A nanobody against kynurenine formamidase

The target was kynurenine formamidase from Bacillaceae: MKLIDITMSLHNETPAWPGDEPFHYERTMTMEQTGSVNIGQFKASNHTGTHVDAPFHYDEDGLKIADLPPERFIGDALVVNMEGKTIIQADDLRAFEYTGVTKLLFRTTSWNDRNEFPDHYTVISSDAAEFLHSQGIDLIGIDTPSVDPVESKDLAAHHSLYKHDILILEGLELDHAAPGVYELMAFPLKMEVADGSPVRAILRQK

The starting nanobody, numbered sequentially rather than by an antibody scheme, was: QVQLQESGGGLVQAGGSLRLSCAASGNKKYLSRMGWYRQAPGKEREFVAAIISSGDPAYADSVKGRFTISRDNAKNTVYLQMNSLKPEDTAVYYCASNLRVYWGQGTQVTVSS

The predicted pose of the binder on its target:
């Protein structure tokens, strides 16, 4: 049984969405000061690095991250190669076999320098969500900062996925995950009122 | 806990109309997105329509232009107006809450030719 870590590193140079609070870690008490322990703290936007969105992120009445059943964050996942696409459309997805999987992870390789917010990255067309829902997909993951363009105000892909009851996992690192079926584990922190959460995302080879 | 109760199903001739209702009770946090699904005999359950609390809808391609989903947030009730019905619309229609955590028992719609 082999685990593949598909989580991007968090450090004080990890980019946030433009305008968001950047990730910052510091020790507030050092071993030298206390004689026994290091104690740190961090501050970050919930949508930094590898993270899941809660519906509250794009709907004031939406469920918050702690309301989401843990079952939505574990299960058989298909990793697919979407390298070279600018927009992933429903027609790009019809060729794959979805039997036995409930998660779909898009390997785009369109965010390479993880110390900088990307100028351009692959996004998802709003027409993909109905098709994916019909195939039993209840979570999608992508190795970009967002499923929508950085300049989007209407969040068309977020809203289409939401209306089709598909949760969103963003900021994955999939360079070391060959296309195929795995078990995904990507549990959020149980923050009761939050709009999203950083996760440790793991694929388990079957 | 959420309880969902569908009503309004029945037998109708092709070209006719029906209006389904889904009355919801319980924890309102699960009602921000509500959906209609259907299952014909021998087929898998399929998506029909969904609506979020703002009233913004989505429809399956097979029903666009014929079905209209709406909601009354004060009554916690979601409606499906089904016009221009076809025999292939024959199915049990189910209402589902946010994340499909809660389902109703279903209501039968039968469209005769």
């Amino acid at each position: 049984m082999k685990l593949i870590d598909i989580t991007m590193s968090l450090h004080n140079e990890t980019p946030a969405w433009p305008g968001d609070e950047p990730f910052h870690y510091e020790r507030t008490m050092t071993m030298e000061q206390t004689g026994s322990v290091n104690i740190g703290q961090f501050k970050a936007s919930n949508h930094t690095g590898t993270h899941v969105d809660a519906p509250f992120h794009y709907d004031e009445d939406g469920l918050k991250i702690a309301d989401l059943p843990p079952e939505r964050f574990i299960g058989d996942a298909l990793v697919v190669n979407m390298e070279g696409k600018t927009i992933i459309q429903a027609d790009d997805l019809r060729a794959f076999e979805y039997t036995g999987v409930t998660k779909l992870l898009f390997r785009t390789t369109s965010w390479n320098d993880r110390n900088e917010f990307p100028d351009h990255y692959t996004v998802i067309s709003s027409d993909a969500a109905e098709f994916l829902h019909s195939q039993g997909i209840d979570l999608i993951g992508i190795d970009t900062p967002s499923v929508d363009p950085v300049e989007s105000k209407d969040l068309a892909a977020h809203h289409s996925l939401y209306k089709h009851d598909i949760l969103i996992l963003e900021g994955l690192e999939l360079d070391h995950a060959a296309p195929g079926v795995y078990e995904l584990m990507a549990f959020p922190l149980k923050m009761e009122v939050a709009d999203g959460s950083p996760v440790r995302a793991i694929l388990r080879q079957k | 806990q959420v309880q969902l109760q569908e009503s309004g199903g029945g037998l109708v001739q092709a070209g006719g109309s029906l209006r389904l209702s889904c009355a919801a009770s319980g924890n309102k946090k699960y009602l921000s997105r509500m959906g209609w699904y259907r299952q014909a005999p021998g087929k898998e359950r399929e998506f029909v329509a969904a609506i979020i609390s703002s009233g913004d809808p989505a429809y399956a391609d097979s029903v666009k232009g014929r079905f209209t989903i709406s909601r009354d947030n004060a009554k916690n009730t979601v409606y499906l107006q089904m016009n221009s019905l076809k025999p292939e619309d024959t199915a049990v229609y189910y209402c589902a809450s946010n994340l499909r955590v809660y389902w109703g028992q279903g209501t039968q719609v039968t469209v005769s030719s």

All complexes were modelled, so structures and binding outcomes alike are predictions, not measurements.

The first trial, Arg33Leu in CDR1, left predicted binding about the same. Arginine had lain against the target's Tyr162 and Asp165 and hydrogen-bonded to the backbone of its Lys163. Leucine lost that bond but touched all three residues, suggesting that nonpolar contact could compensate. The starting design remained the baseline.

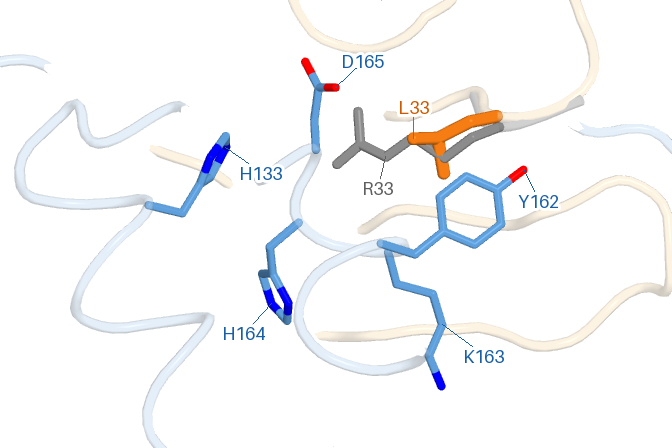
Arg33Leu, with the old side chain gray, the new one orange, and target residues including Tyr162, Lys163 and Asp165 blue. Each close-up shows one of several predicted models, with close polar atoms joined by dashes; a bond that most other predictions lack is treated as absent in the text.

With Asn98Asp in CDR3, the modelled interface improved. Aspartate kept asparagine's contact with target Leu63, and the binder's Arg33 gained packing against target Lys163. The new carboxylate also sat near the like charge of target Asp165, so the contacts did not readily explain the gain. The swap entered the baseline.

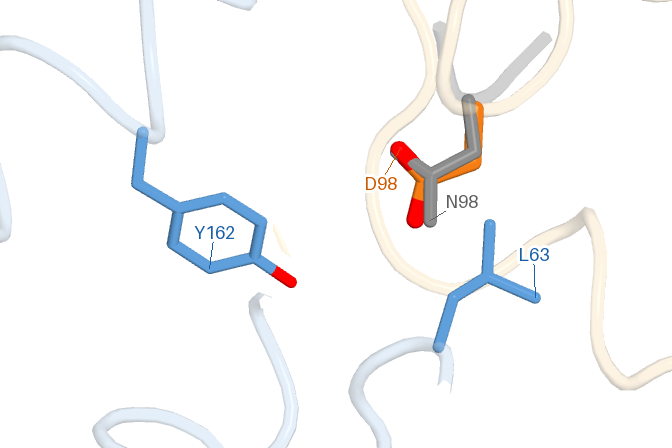
Asn98Asp beside target Leu63 and Tyr162.

Arg33Leu paired with Leu99Phe in CDR3 gave weaker predicted binding and was set aside. Leu99 had touched target Leu63 and Leu68; phenylalanine also reached Pro55, Pro69, Arg72 and Leu167. However, binder position 33 lost its hydrogen bonds to the target backbone, and binder Arg100 left target His133. Wider contact evidently did not ensure a better fit, though neither swap was tested alone on this baseline.

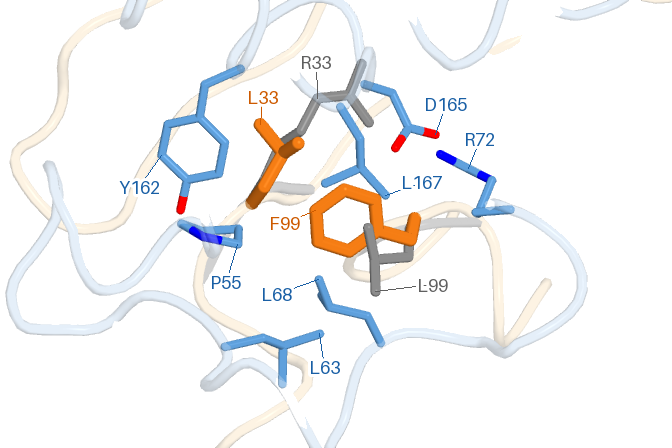
Leu99Phe and Arg33Leu among target residues including Leu63, Leu68, Arg72 and Tyr162.

Computed binding went down sharply with Lys29Met in CDR1 and Ala50Gly in CDR2, and neither was kept. Lys29 had rested on target Leu63 and formed a salt bridge with target Asp67, while Ala50 only grazed target Lys163. The variant could not be placed reliably. Loss of the charge pair was a plausible cause, but glycine might also have loosened CDR2.

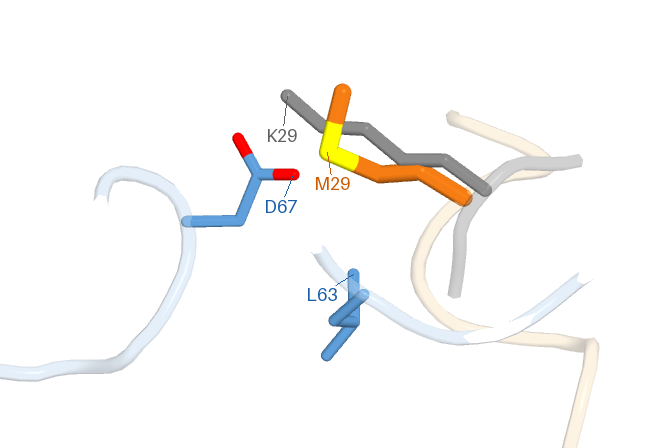
Lys29Met with target Leu63 and Asp67.

Arg33Ser with Ala58Asp in CDR2 was predicted to destabilize the complex greatly, and the baseline stood. No dependable binding geometry emerged. Both original residues had touched target Lys163. Serine was probably too short to replace arginine's packing, and aspartate may have been costly to shield from water, even beside a lysine.

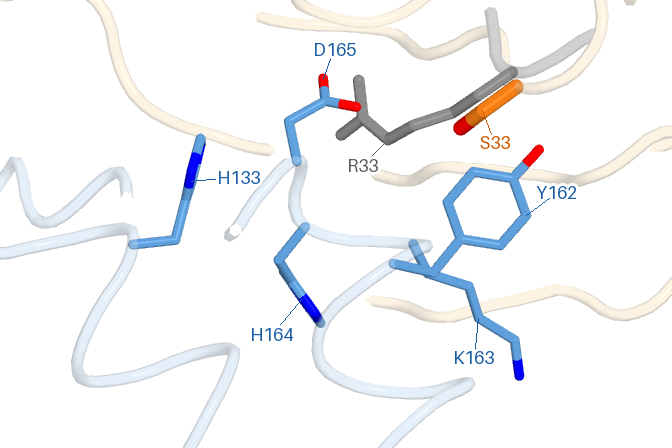
Arg33Ser facing target His133 and Tyr162 through Asp165.

The single CDR2 swap Asp56Ile was predicted to be very harmful and was dropped. Aspartate had made a salt bridge with target Lys163, which a hydrocarbon side chain cannot do. The variant had no convincing bound arrangement, suggesting that this charge pair helped anchor the loop.

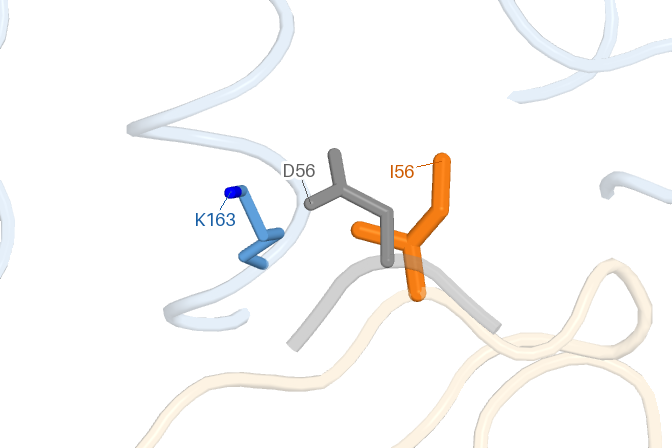
Asp56Ile next to target Lys163.

Asp98Tyr was predicted to be harmless but offered no gain, so aspartate stayed. Tyrosine kept the contact with target Leu63, reached Pro69, hydrogen-bonded to the backbone of Asp67 and removed the like charge near Asp165. Losses elsewhere may have offset this: the binder's Lys29 left target Leu63, its Leu99 left target Leu68, and its Ser53 stopped hydrogen-bonding to target Asp61.

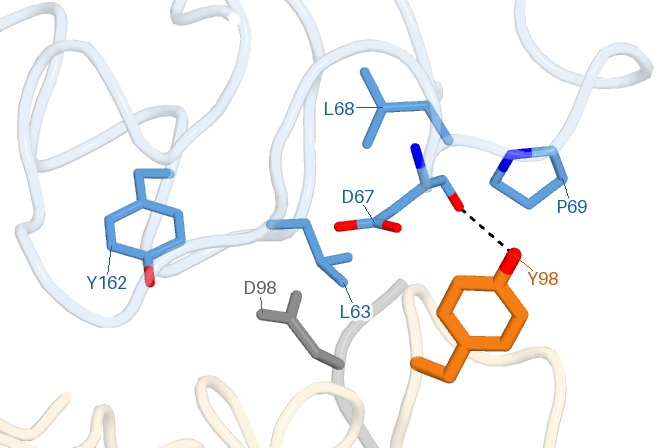
Asp98Tyr with target residues including Leu63, Asp67 and Pro69.

Predicted binding was far weaker after Tyr30Val in CDR1, which was discarded. The tyrosine had lain against target Leu63, and without it the nanobody's placement became uncertain. Valine is hydrophobic but short, and probably could not cover the leucine as a broad ring could.

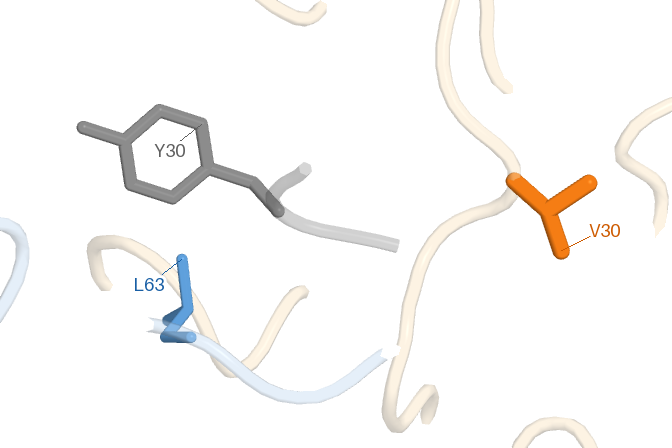
Tyr30Val near target Leu63, with the variant superimposed on the earlier design's pose.

Pro57Ile and Tyr59Ser, made together in CDR2, were predicted to stabilize the complex, and both joined the baseline. Position 57 kept its backbone hydrogen bond to target Lys163, and position 59 still only brushed target Glu130. Elsewhere, binder Ile52 gained contact with target Lys163, and binder Ser32 traded a hydrogen bond to the backbone of target Asp61 for one to target Asp59. The loops may have settled differently, but neither swap could be credited alone.

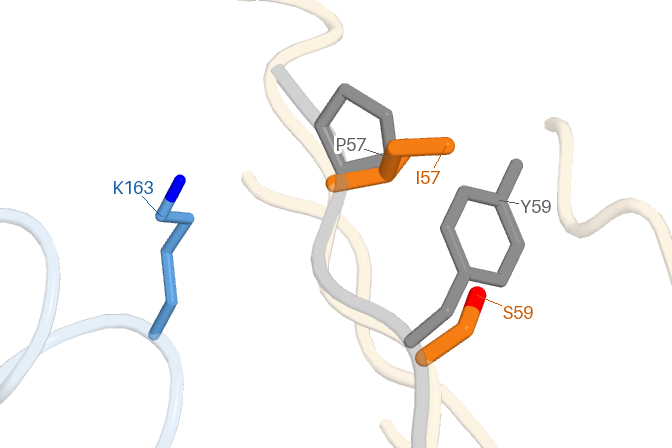
Pro57Ile and Tyr59Ser with target Lys163.

The modelled interface deteriorated severely with Ile52Phe in CDR2 and Leu99Gln, and the pair was rejected. Ile52 had fitted against target Tyr162 and Lys163, and Leu99 against the target's nonpolar Leu63, Leu68 and Pro69. With no trustworthy model of the variant, either crowding by the ring or a polar amide on that hydrophobic patch could have been responsible.

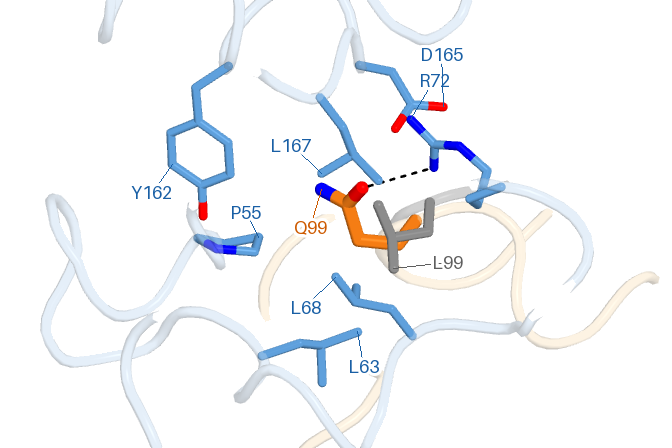
Leu99Gln among target residues including Leu63, Leu68 and Leu167.

Computed binding went up with Ser32Asn in CDR1, which was carried forward. Like serine, asparagine hydrogen-bonded to target Asp59 and Tyr162 and touched target Asp61. The difference appeared at binder Asp98, which now leaned on target Tyr162 and hydrogen-bonded to it. The longer amide may have helped organize a polar network around that tyrosine.

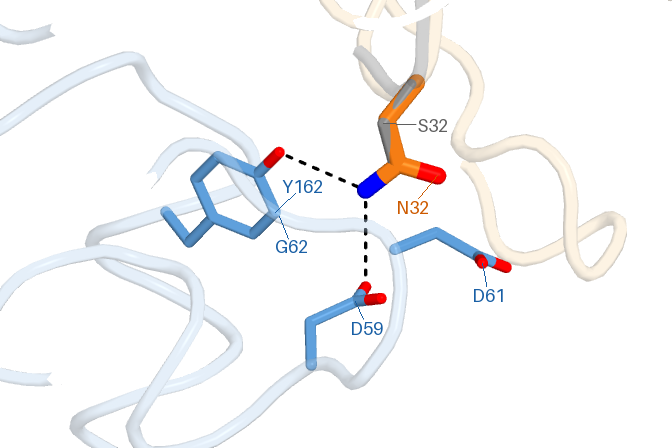
Ser32Asn with target Asp59, Asp61, Gly62 and Tyr162.

Ile57Val made little difference to predicted binding, and isoleucine was retained. Its backbone hydrogen bond to target Lys163 gave way to a glancing contact with valine, suggesting that this bond was dispensable here.

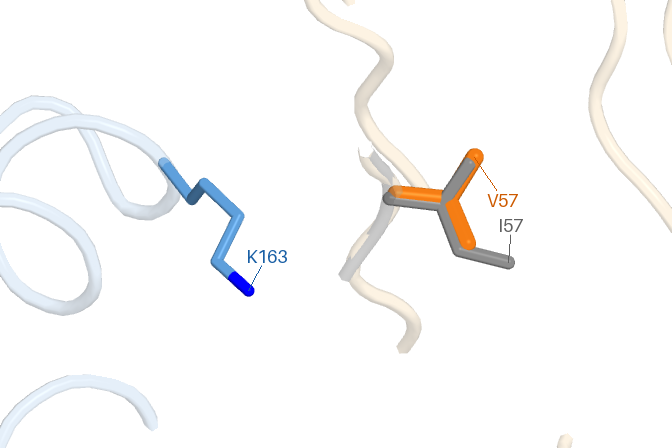
Ile57Val beside target Lys163.

Combining Ser53Gly and Ala58Ile in CDR2 made predicted binding much weaker, leaving the baseline unchanged. Position 53 lost its faint contact with target Asp61, while isoleucine touched target Lys163 and His164 as alanine had. Binder Arg33 lost its packing against target Lys163, and the binder's framework residue Tyr37 lost both packing and hydrogen bonding with target His133. Added bulk may have wedged the surfaces apart, although glycine's flexibility could have contributed.

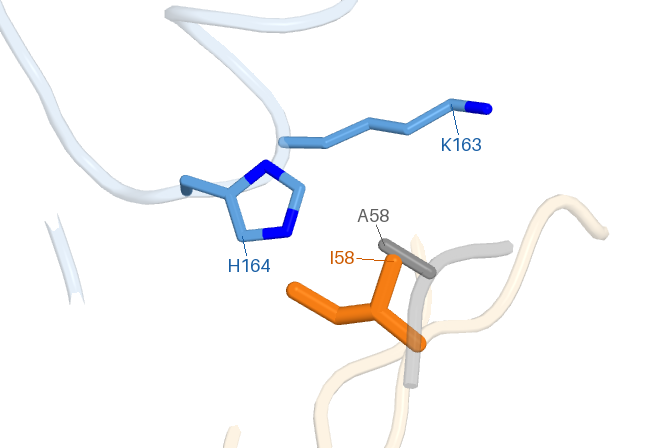
Ala58Ile with target Lys163 and His164.

Ile57Leu together with Asp98Tyr was predicted to be highly damaging and was not adopted. The variant found no reliable position on the target. Tyrosine had been tolerated earlier, but it now displaced an aspartate that hydrogen-bonded to target Tyr162, which may explain the difference. An effect of leucine at position 57, beside target Lys163, could not be excluded.

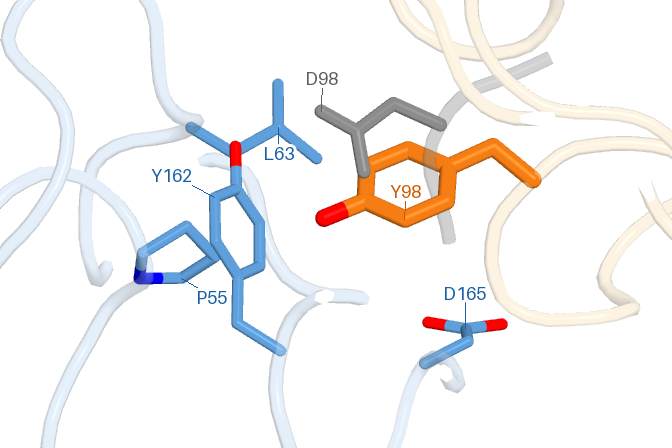
Asp98Tyr with target Pro55, Leu63, Tyr162 and Asp165.

The reversion Asn32Ser, combined with Asp56Glu, sent computed binding far down, and both were discarded. Glutamate preserved the salt bridge to target Lys163 and hydrogen-bonded to target His159, but neither it nor binder Ile52 packed against the lysine. Serine bonded to the backbone of target Asp61 instead of to Asp59 and Tyr162, and binder Asp98 also lost hold of target Tyr162. Either disturbance could have mattered, conservative as both swaps looked.

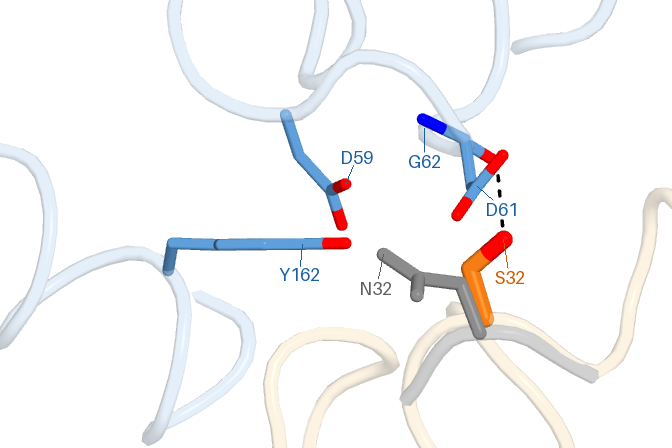
Asn32Ser with target Asp59, Asp61, Gly62 and Tyr162.

Arg33Asn was predicted to destabilize the complex severely, so arginine stayed. It had spanned target Tyr162, Lys163 and Asp165 and bonded to the backbone there, whereas asparagine gave no credible complex. Since leucine alone had been tolerated in the starting design, reach and nonpolar surface probably mattered more than charge.

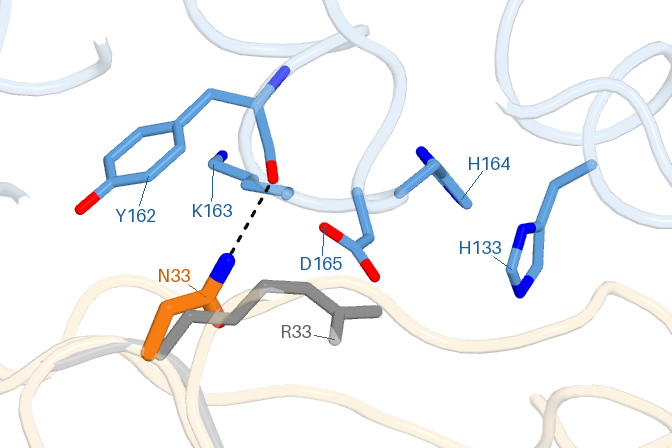
Arg33Asn facing target His133 and Tyr162 through Asp165.

With Asp98Phe, the modelled interface deteriorated greatly, and the baseline held. Aspartate had touched target Leu63 and Tyr162, but the variant's contacts could not be assigned with confidence. A phenylalanine side chain cannot hydrogen-bond, which supported the inference that the polar link to Tyr162 had become important once binder Asn32 was present.

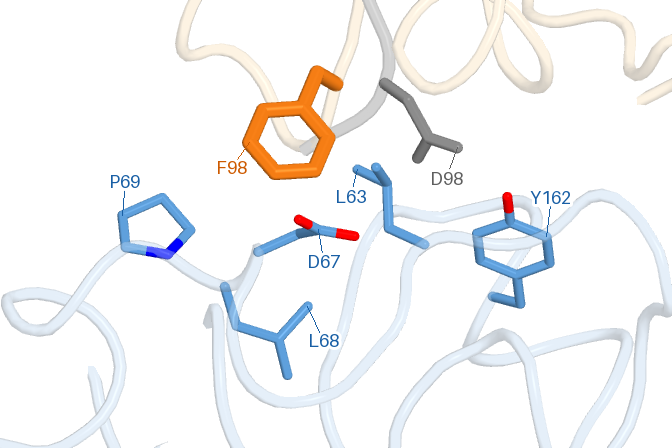
Asp98Phe near target Leu63, Pro69 and Tyr162, with the variant superimposed on the earlier design's pose.

The best design was the one completed by Ser32Asn, which also carried Pro57Ile, Tyr59Ser and Asn98Asp. Its predicted binding was far stronger than that of the starting nanobody, and its interface was modelled with confidence.

Its sequence was: QVQLQESGGGLVQAGGSLRLSCAASGNKKYLNRMGWYRQAPGKEREFVAAIISSGDIASADSVKGRFTISRDNAKNTVYLQMNSLKPEDTAVYYCASDLRVYWGQGTQVTVSS

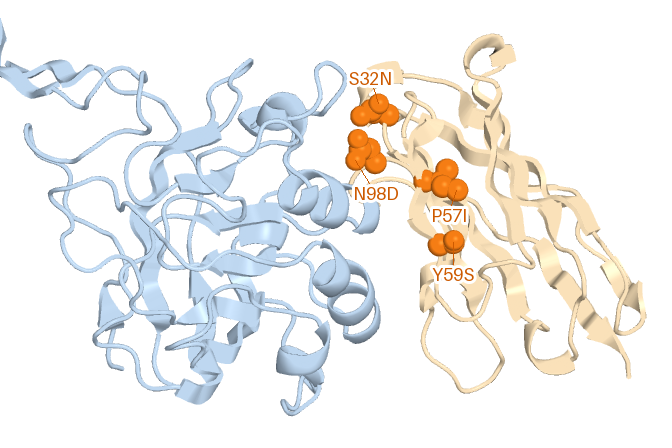
The whole final complex, with the target pale blue, the binder pale orange and side chains that differ from the start as orange spheres.

The predictions favored a binder that surrounded the target's Tyr162 and Lys163. Binder Asn32 and Asp98 supplied compact hydrogen-bonding groups for the tyrosine, Asp56 a short acidic partner for the lysine, and Arg33 and Ile52 hydrocarbon surface against both. The target's patch of Leu63, Leu68 and Pro69 was best served by an aromatic ring at binder position 30 and leucine at 99, with binder Lys29 pairing with target Asp67 alongside. The binder's Tyr37 and Phe47 covered target His133, and its Arg100 paired with target Asp165, though these were never varied. Binder position 57 accepted isoleucine or valine alongside Ser59.

The predictions argued against a short polar residue at binder position 33, a small side chain at 30, a hydrophobic replacement for Asp56, and an aromatic ring at 98 once the polar network had formed. Less certainly, because the swaps came in pairs, they also disfavored removing the charge at 29, enlarging 52, 56 or 58, and making 99 polar or bulkier.